Substitutions in a minibinder against a YCII-related domain-containing protein

The target is a YCII-related domain-containing protein from unclassified Paracoccaceae.

Target sequence: MAKFIMAYYHSGKTPATPEEGAAQMERYMTWMMEHQAALIEPQNPLKNKRYITSDGVTEGGKVGSMMGYSIIEAANIDAAQAIVQTCPFLEMGDVELAELIQM

Starting minibinder sequence: MKNDSKVFSLEDKLEKIVAQKPTKEEAKEYRKQVEEAIRELAKKLSKEEVREIVKKLKDEYGFLFAMYLPGLTVDEVLK

Structure prediction before any mutation:
């Protein structure tokens, strides 16, 4: 078993109606329950982001920076990708998936 | 240190989602509470001022809005 980061990025897509929004939230919560064994850290939302370079600091982070992340466990990258591809967050954003090197 | 603004009440509700990992029922209640906080702001502020407040909170708490408040807009709440 290996560990993977799911980094969440918002794409600006939003549900057309409050009813569709509520259904989307329920799909996301159902997905978390279905994958609870794989979701080692199901939700790590972020705030107070700062983007820091040798030239300065940008409060709020870099435009389009990660909003939050999850840590998942799966047999390999293909199994992790299969989990991510079913995530309802993809209806409103994008996910960058990467394997954590175990030290 | 704060005036009569309801901004802190809205931020407080958003941060409670982070702390509580809510059930489906709790998440629905939090959405209602966020909507009511927006309506309370609109009693004292213009719709455009309320849009700006909510926009800043969406920028700061983007994950929570995407996961727990999808489709929430000032225009829909205040129509």
């Amino acid at each position: 078993m290996a560990k993977f980061i799911m980094a969440y990025y918002h794409s600006g897509k939003t549900p057309a109606t409050p009813e569709e929004g509520a259904a989307q939230m329920e799909r996301y919560m159902t997905w978390m329950m279905e994958h609870q064994a794989a979701l080692i850290e199901p939700q790590n939302p972020l705030k107070n982001k700062r983007y820091i370079t040798s030239d300065g600091v940008t409060e709020g982070g870099k435009v389009g920076s990660m909003m939050g992340y999850s840590i998942i466990e799966a047999a390999n990258i293909d199994a992790a990708q299969a989990i991510v591809q079913t995530c309802p967050f993809l209806e409103m954003g994008d996910v960058e998936l990467a394997e954590l090197i175990q030290m | 240190m704060k005036n009569d603004s309801k901004v802190f009440s809205l931020e407080d509700k958003l941060e409670k989602i982070v702390a509580q990992k809510p059930t489906k029922e709790e998440a629905k209640e939090y959405r209602k509470q966020v909507e009511e906080a927006i309506r309370e702001l609109a009693k004292k502020l213009s719709k455009e001022e309320v849009r700006e407040i909510v926009k800043k909170l969406k920028d700061e708490y983007g994950f929570l809005f995407a996961m727990y408040l999808p489709g929430l807009t000032v225009d829909e709440v205040l129509k």

All structures and outcomes here are computed rather than measured, with effects on binding judged from models of the complex.

1. Q: How do the binder substitutions p.Lys24Arg in helix 2 and p.Phe63Ile in helix 4 affect the starting design? A: The variant ranks lower, so the start remains the running best. Binder Lys24 lies against target Met29 and hydrogen-bonds to Thr30, while binder Phe63 nestles among target Tyr8, Gln43, Pro45, Met67 and Gly68. Isoleucine may fill that site less well than a ring, but the variant cannot be placed reliably and neither substitution is tested alone.

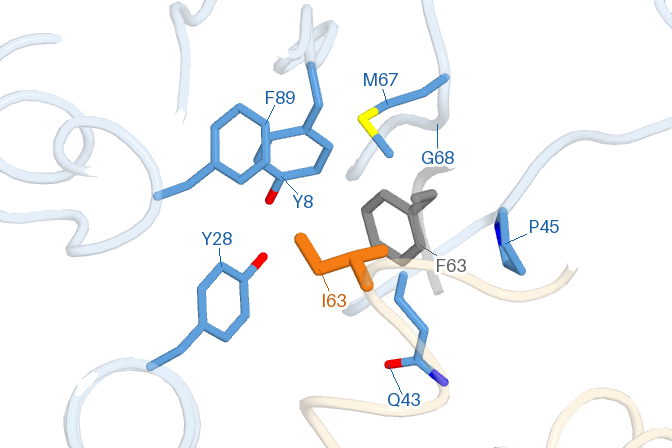
Binder p.Phe63Ile, with the old side chain gray, the new one orange, and target residues including Tyr8, Gln43 and Pro45 blue. Dashes in these pictures mark polar contacts in a single prediction; the text follows the consensus of the predictions, so the two can differ.

2. Q: What follows from p.Phe63Trp, p.Met67Tyr and p.Tyr68Phe, all in binder helix 4? A: Predicted binding is weaker, and the variant is dropped. In the running best, binder Met67 touches target Tyr8, Tyr28 and Phe89, and binder Tyr68 meets target Met29 and hydrogen-bonds to Gln43. Extra bulk at binder positions 63 and 67, or the missing hydroxyl at 68, could be responsible, though no dependable model shows the new contacts.

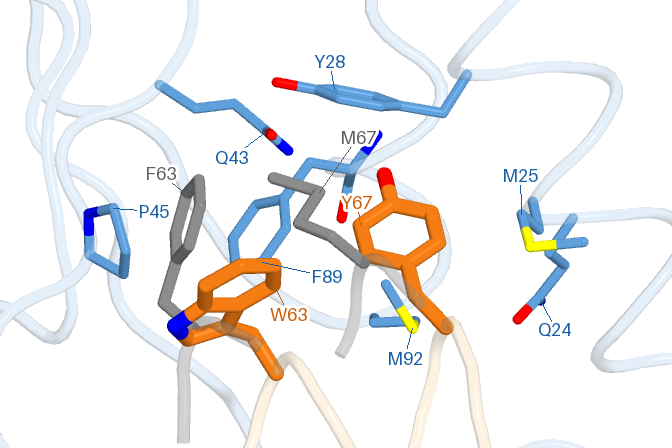
Binder p.Met67Tyr and p.Phe63Trp with target Tyr28, Gln43, Pro45 and Phe89.

3. Q: How does p.Met67Ile in binder helix 4 fare alone? A: It outperforms the start in silico and becomes the running best. Isoleucine keeps methionine's contacts with target Tyr28 and Phe89 but no longer reaches Tyr8. The contacts do not explain the gain, although a nonpolar side chain stiffer than methionine may settle against these rings at less cost.

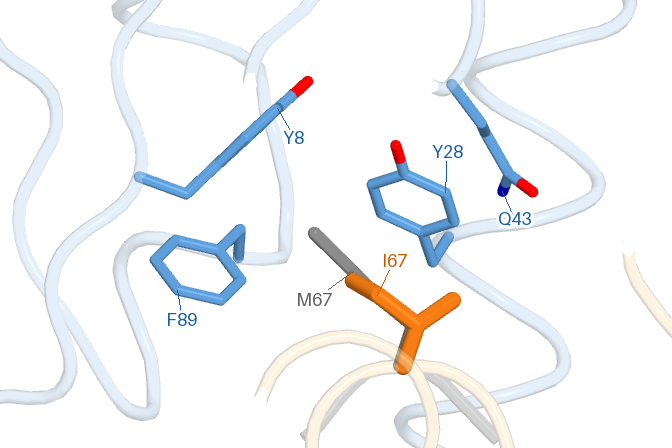
Binder p.Met67Ile beside target Tyr8, Tyr28 and Phe89.

4. Q: What happens with p.Ala27Lys in binder helix 2 plus p.Ala66Ser and p.Tyr68His in helix 4? A: The variant scores far below the running best and is discarded. Beforehand, binder Ala27 rests on target Met25 and Met29, binder Ala66 on target Met92, and binder Tyr68 hydrogen-bonds to target Gln43. Charged or polar groups plausibly suit these methionines poorly, but the new arrangement is too uncertain to tell.

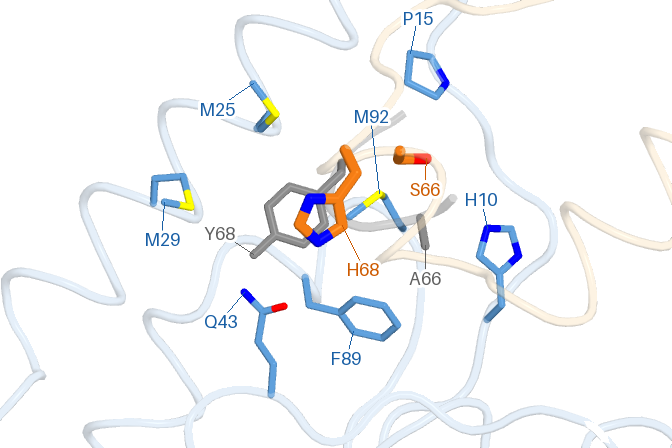
Binder p.Ala66Ser and p.Tyr68His with target Met29, Gln43 and Met92.

5. Q: What comes of pairing p.Val18Ser, in the loop after binder helix 1, with p.Phe63Ile? A: This variant is expected to be a much weaker binder, and neither substitution is kept. Binder Val18 and Phe63 both lean on target Pro45, and both replacements offer less nonpolar surface. No trustworthy complex emerges, but another setback involving Ile63 suggests that the ring matters.

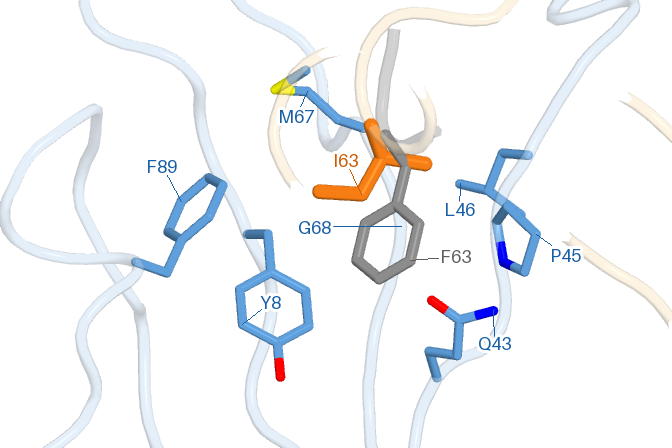
Binder p.Phe63Ile amid target Tyr8, Pro45, Met67 and Gly68.

6. Q: What is the effect of p.Ala19Gly and p.Lys21Leu in the same binder loop? A: Predicted binding is stronger, and both are carried forward. Neither old residue has a consistent target contact. Now the Gly19 backbone hydrogen-bonds to target Gln43 and binder Leu21 lies against target Met32, Gln36 and Pro42, although binder Val18 leaves target Pro45. Glycine's flexibility and leucine's nonpolar surface may together help the loop settle onto the target.

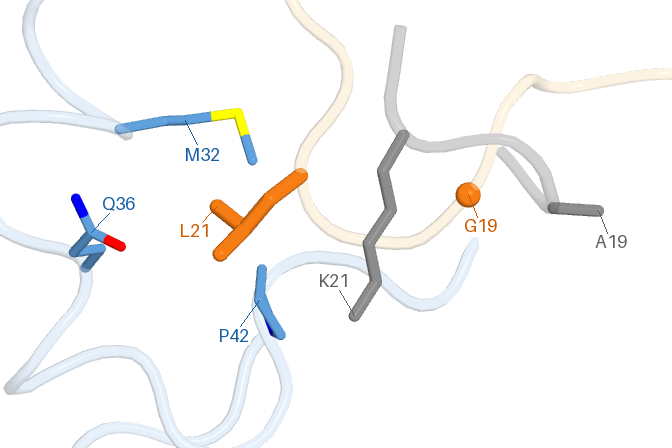
Binder p.Lys21Leu and p.Ala19Gly with target Met32, Gln36 and Pro42.

7. Q: Where does a variant with binder p.Lys24Val and p.Phe63Tyr rank? A: It ranks higher and takes over as the running best. Binder Val24 keeps target Met29 and adds Glu26, giving up lysine's hydrogen bond to target Thr30. Binder Tyr63 retains target Tyr8, Gln43, Pro45 and Met67, loses Gly68, and gains a hydrogen bond to Gln43. A ring with a hydroxyl seems to suit this partly polar site, though valine may share the credit.

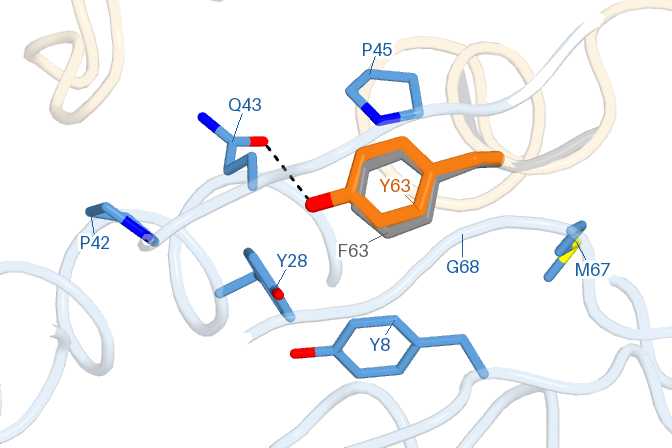
Binder p.Phe63Tyr among target Tyr8, Gln43, Pro45 and Met67.

8. Q: How does the binder respond to p.Ala27Phe in helix 2 and p.Glu60Asp in helix 3? A: It underperforms badly in silico, so the running best stands. Binder Glu60 lies along target Lys47 and hydrogen-bonds to the backbone of target Asn48, which the shorter aspartate may not reach. Phenylalanine could also crowd alanine's place on target Met25 and Met29. Without a reliable model, both ideas remain conjecture.

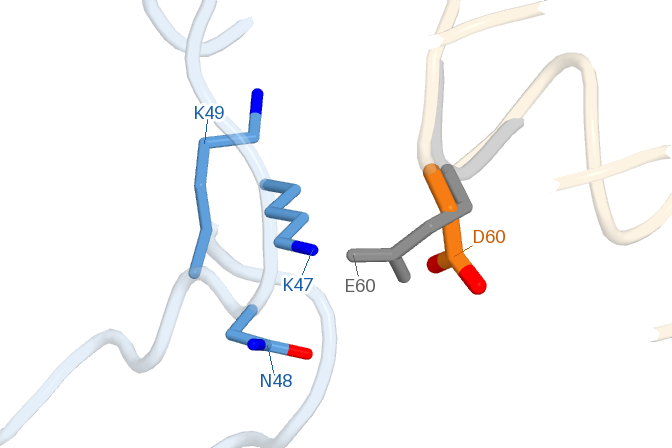
Binder p.Glu60Asp near target Lys47, Asn48 and Lys49.

9. Q: What do p.Tyr63Arg and p.Gly71Ala, the latter in the loop after binder helix 4, bring? A: Predicted binding is far weaker, and both are set aside. Arg63 still touches target Tyr8 and Met67 and hydrogen-bonds to Tyr28, but loses Gln43 and Pro45. Binder Ala71, like glycine, only grazes the target. Binder Pro70 also parts from target Met25, and binder Glu76 from target Pro18. A flexible, charged chain is probably a poor replacement for the ring.

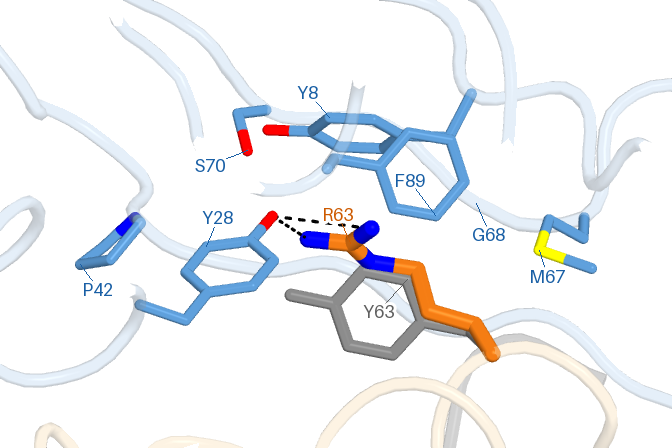
Binder p.Tyr63Arg with target Tyr8, Tyr28 and Met67.

10. Q: What results from p.Lys28Arg in binder helix 2 with p.Gly62Ala and p.Ile67Phe in helix 4? A: The variant scores above the running best and replaces it. Binder Phe67 reaches target Tyr8 as well as Tyr28 and Phe89, suggesting a good match between aromatic rings. Binder Arg28 preserves the salt bridge to target Glu26 without lysine's packing, and binder Ala62, like glycine, just brushes target Met67. Elsewhere, binder Arg31 gains target Ala22 and a hydrogen bond to the Pro18 backbone, and binder Ala66 meets target Met67. Binder Glu15 and Val24 lose packing against target Lys47 and Met29, respectively. No single substitution can be credited.

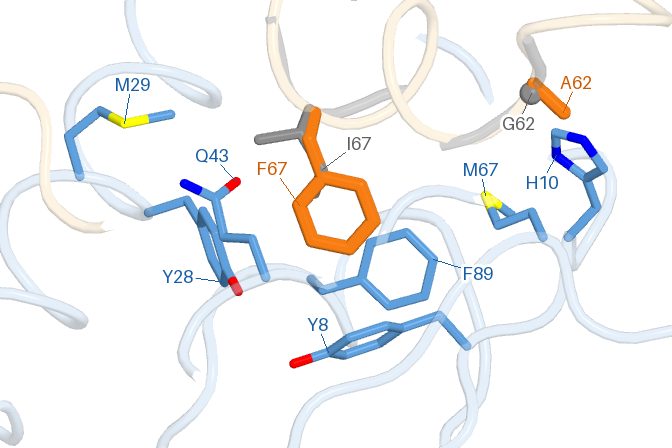
Binder p.Ile67Phe and p.Gly62Ala with target Tyr8, Tyr28, Met67 and Phe89.

11. Q: How does p.Ile17Val, in the loop after binder helix 1, compare? A: It ranks about level with the running best and is not adopted. Isoleucine only skims target Pro45, and the smaller valine makes no lasting contact. The backbone hydrogen bond from binder Gly19 to target Gln43, which has lapsed in the running best, returns without evident benefit.

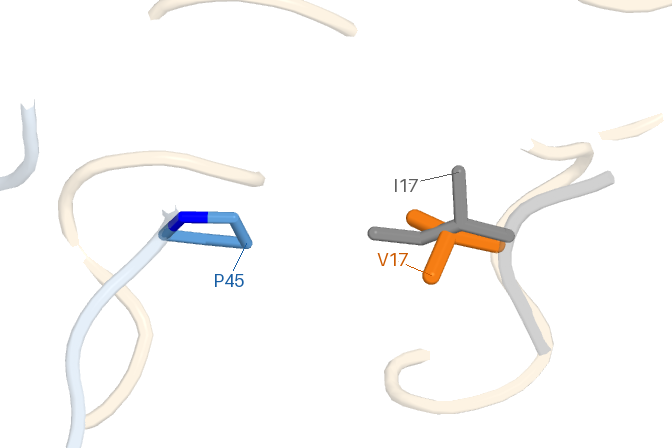
Binder p.Ile17Val and target Pro45.

12. Q: What happens when p.Gly19Asn in that binder loop accompanies p.Tyr63Glu? A: The variant ranks far lower and is dropped. Binder position 19 is in marginal contact with target Gln43 either way. Binder Glu63 keeps target Pro45, Met67 and Gly68 and hydrogen-bonds to the backbone of target Gly68 and Tyr69, while binder Ala62 closes on target Met67. However, position 63 loses target Tyr8 and Gln43, and the new bonds may not repay the cost of burying a charge.

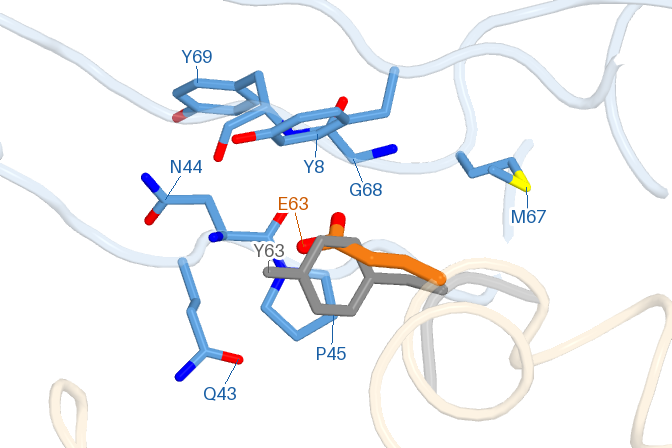
Binder p.Tyr63Glu with target Tyr8, Gln43, Gly68 and Tyr69.

13. Q: What does p.Arg28Tyr in binder helix 2 do by itself? A: The variant is expected to be a weaker binder, so arginine stays. Tyrosine lies against target Met25 and Glu26 and replaces the salt bridge to Glu26 with a hydrogen bond. Binder Leu21 and Val24 gain packing, but binder Glu15 loses its salt bridge to target Lys47, and binder Gln20 loses target Pro42 and its own backbone's bond to target Gln43. Since lysine and arginine both pair with target Glu26, positive charge appears more useful here than extra surface.

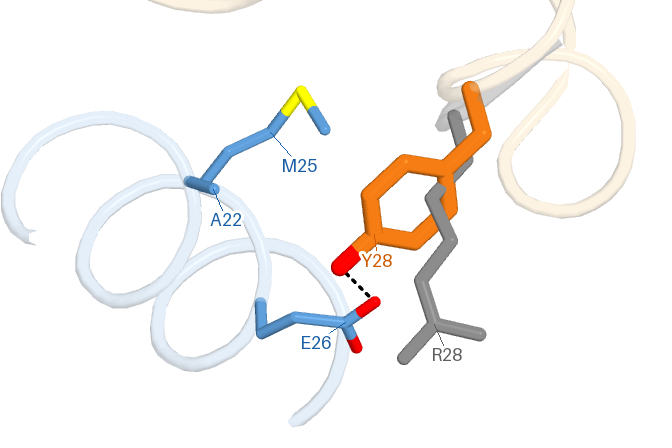
Binder p.Arg28Tyr beside target Ala22, Met25 and Glu26.

14. Q: How do p.Glu15Ala in binder helix 1 and p.Leu64Pro and p.Tyr68Arg in helix 4 fare? A: Together they score far below the running best, and none is retained. Alanine cannot form glutamate's salt bridge with target Lys47. Proline may distort the helix where leucine touches target Pro45, and arginine replaces a ring that meets target Met29 and Gln43. These are inferences from the old contacts, because the variant's position on the target is unresolved.

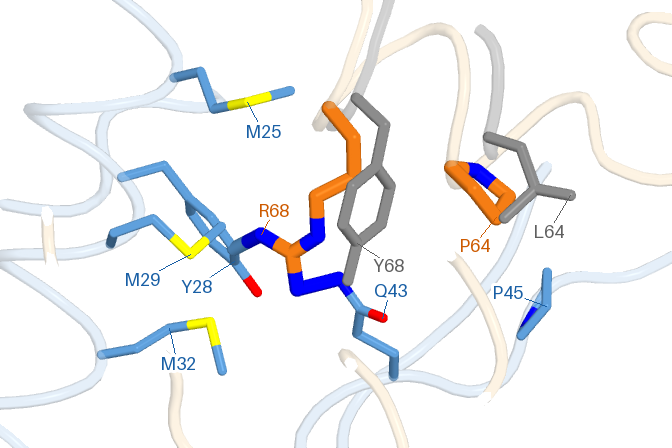
Binder p.Tyr68Arg and p.Leu64Pro with target Met29, Gln43 and Pro45.

15. Q: What is the outcome of p.Tyr63Val, p.Ala66Gly and p.Tyr68Phe in binder helix 4? A: Predicted binding is much weaker, leaving the running best unchanged. Both tyrosines hydrogen-bond to target Gln43, which neither replacement side chain can do. Glycine removes the methyl group next to target Met67 and may loosen the helix. The modelling yields no credible placement to help separate these effects.

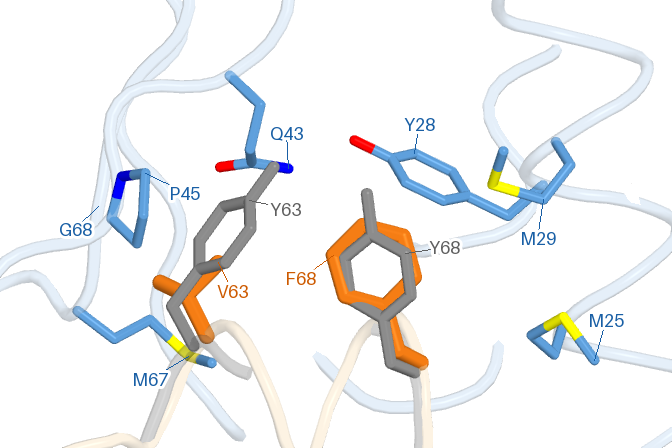
Binder p.Tyr63Val and p.Tyr68Phe with target Met29, Gln43, Pro45 and Met67.

16. Q: What follows from p.Lys6Glu and p.Phe8Lys in binder helix 1, with p.Ile17Val and p.Gln20Lys in the next loop? A: The variant outperforms the running best in silico, and all four are kept. Binder positions 6 and 8 have no stable target contact before or after, and Val17 gives up a faint touch on target Pro45. Binder Lys20 keeps target Pro42 and its own backbone's hydrogen bond to target Gln43, but loses glutamine's packing on Gln43 and bond to that residue's backbone. Binder Glu15 regains packing against target Lys47. These contacts do not clearly explain the improvement.

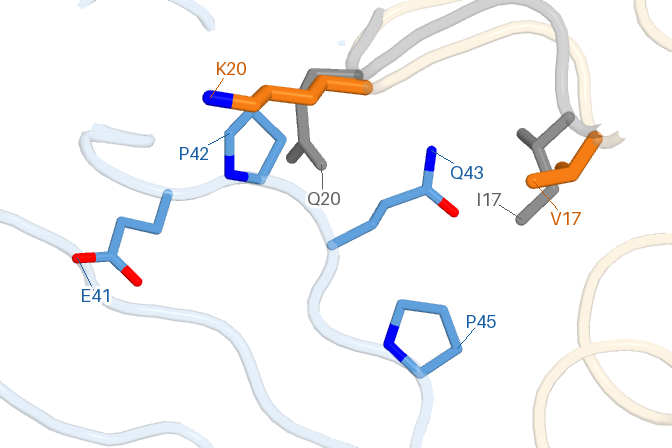
Binder p.Gln20Lys and p.Ile17Val with target Glu41, Pro42, Gln43 and Pro45.

17. Q: How does the binder do with p.Glu15Tyr, p.Ala27Phe and p.Gly71Phe? A: It ranks far lower, and the substitutions are discarded. Binder Phe27 adds target Met32 to Met25 and Met29, and binder Phe71 rests on target Thr14, Pro15 and Gly21, where glycine makes only glancing contact. Yet binder Tyr15 forfeits the salt bridge and hardly reaches target Lys47, binder Lys20 loses target Pro42 and Gln43, and binder Pro22 leaves target Met29. The added bulk may shift the binder away from more useful contacts.

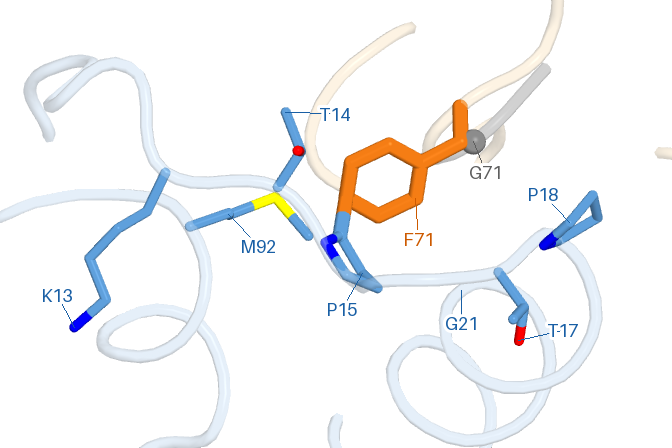
Binder p.Gly71Phe near target Thr14, Pro15 and Gly21.

The overall best is variant 16, which ranks far above the start and has a confidently predicted interface. Relative to the starting binder, it carries p.Lys6Glu, p.Phe8Lys, p.Ile17Val, p.Ala19Gly, p.Gln20Lys, p.Lys21Leu, p.Lys24Val, p.Lys28Arg, p.Gly62Ala, p.Phe63Tyr and p.Met67Phe.

Final sequence: MKNDSEVKSLEDKLEKVVGKLPTVEEAREYRKQVEEAIRELAKKLSKEEVREIVKKLKDEYAYLFAFYLPGLTVDEVLK

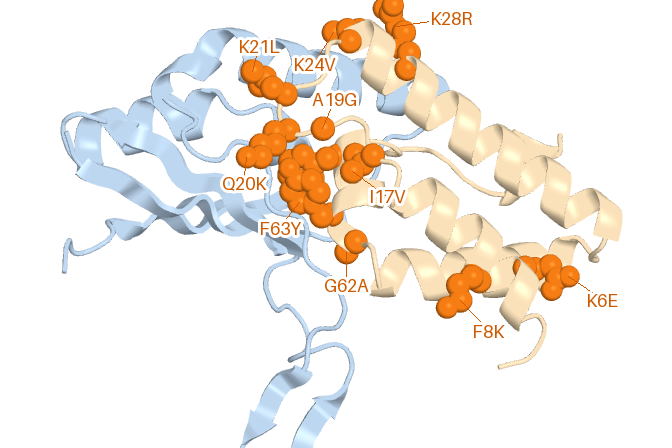
The whole final complex, with the target pale blue, the binder pale orange, and side chains that differ from the start as orange spheres.

The predictions favor an aromatic face on binder helix 4. Tyrosines at 63 and 68 combine packing with hydrogen bonds to target Gln43. Binder position 67 suits a nonpolar side chain against target Tyr28 and Phe89, with phenylalanine also reaching target Tyr8. Around this core, the favored binder has leucine at 21 against target Met32 and Pro42, leucine at 64 against target Pro45, and small alanines at 27, 62 and 66 against target methionines. Its charges are complementary, with binder Arg28 facing target Glu26 and binder Glu15 and Glu60 beside target Lys47.

The predictions disfavor trading the positive charge at binder position 28 for tyrosine. On the less direct evidence of combined substitutions, they also argue against charged or branched aliphatic residues at 63, bulky residues at 27, proline at 64, and replacing binder Tyr68, Ala66, Glu15 or Glu60.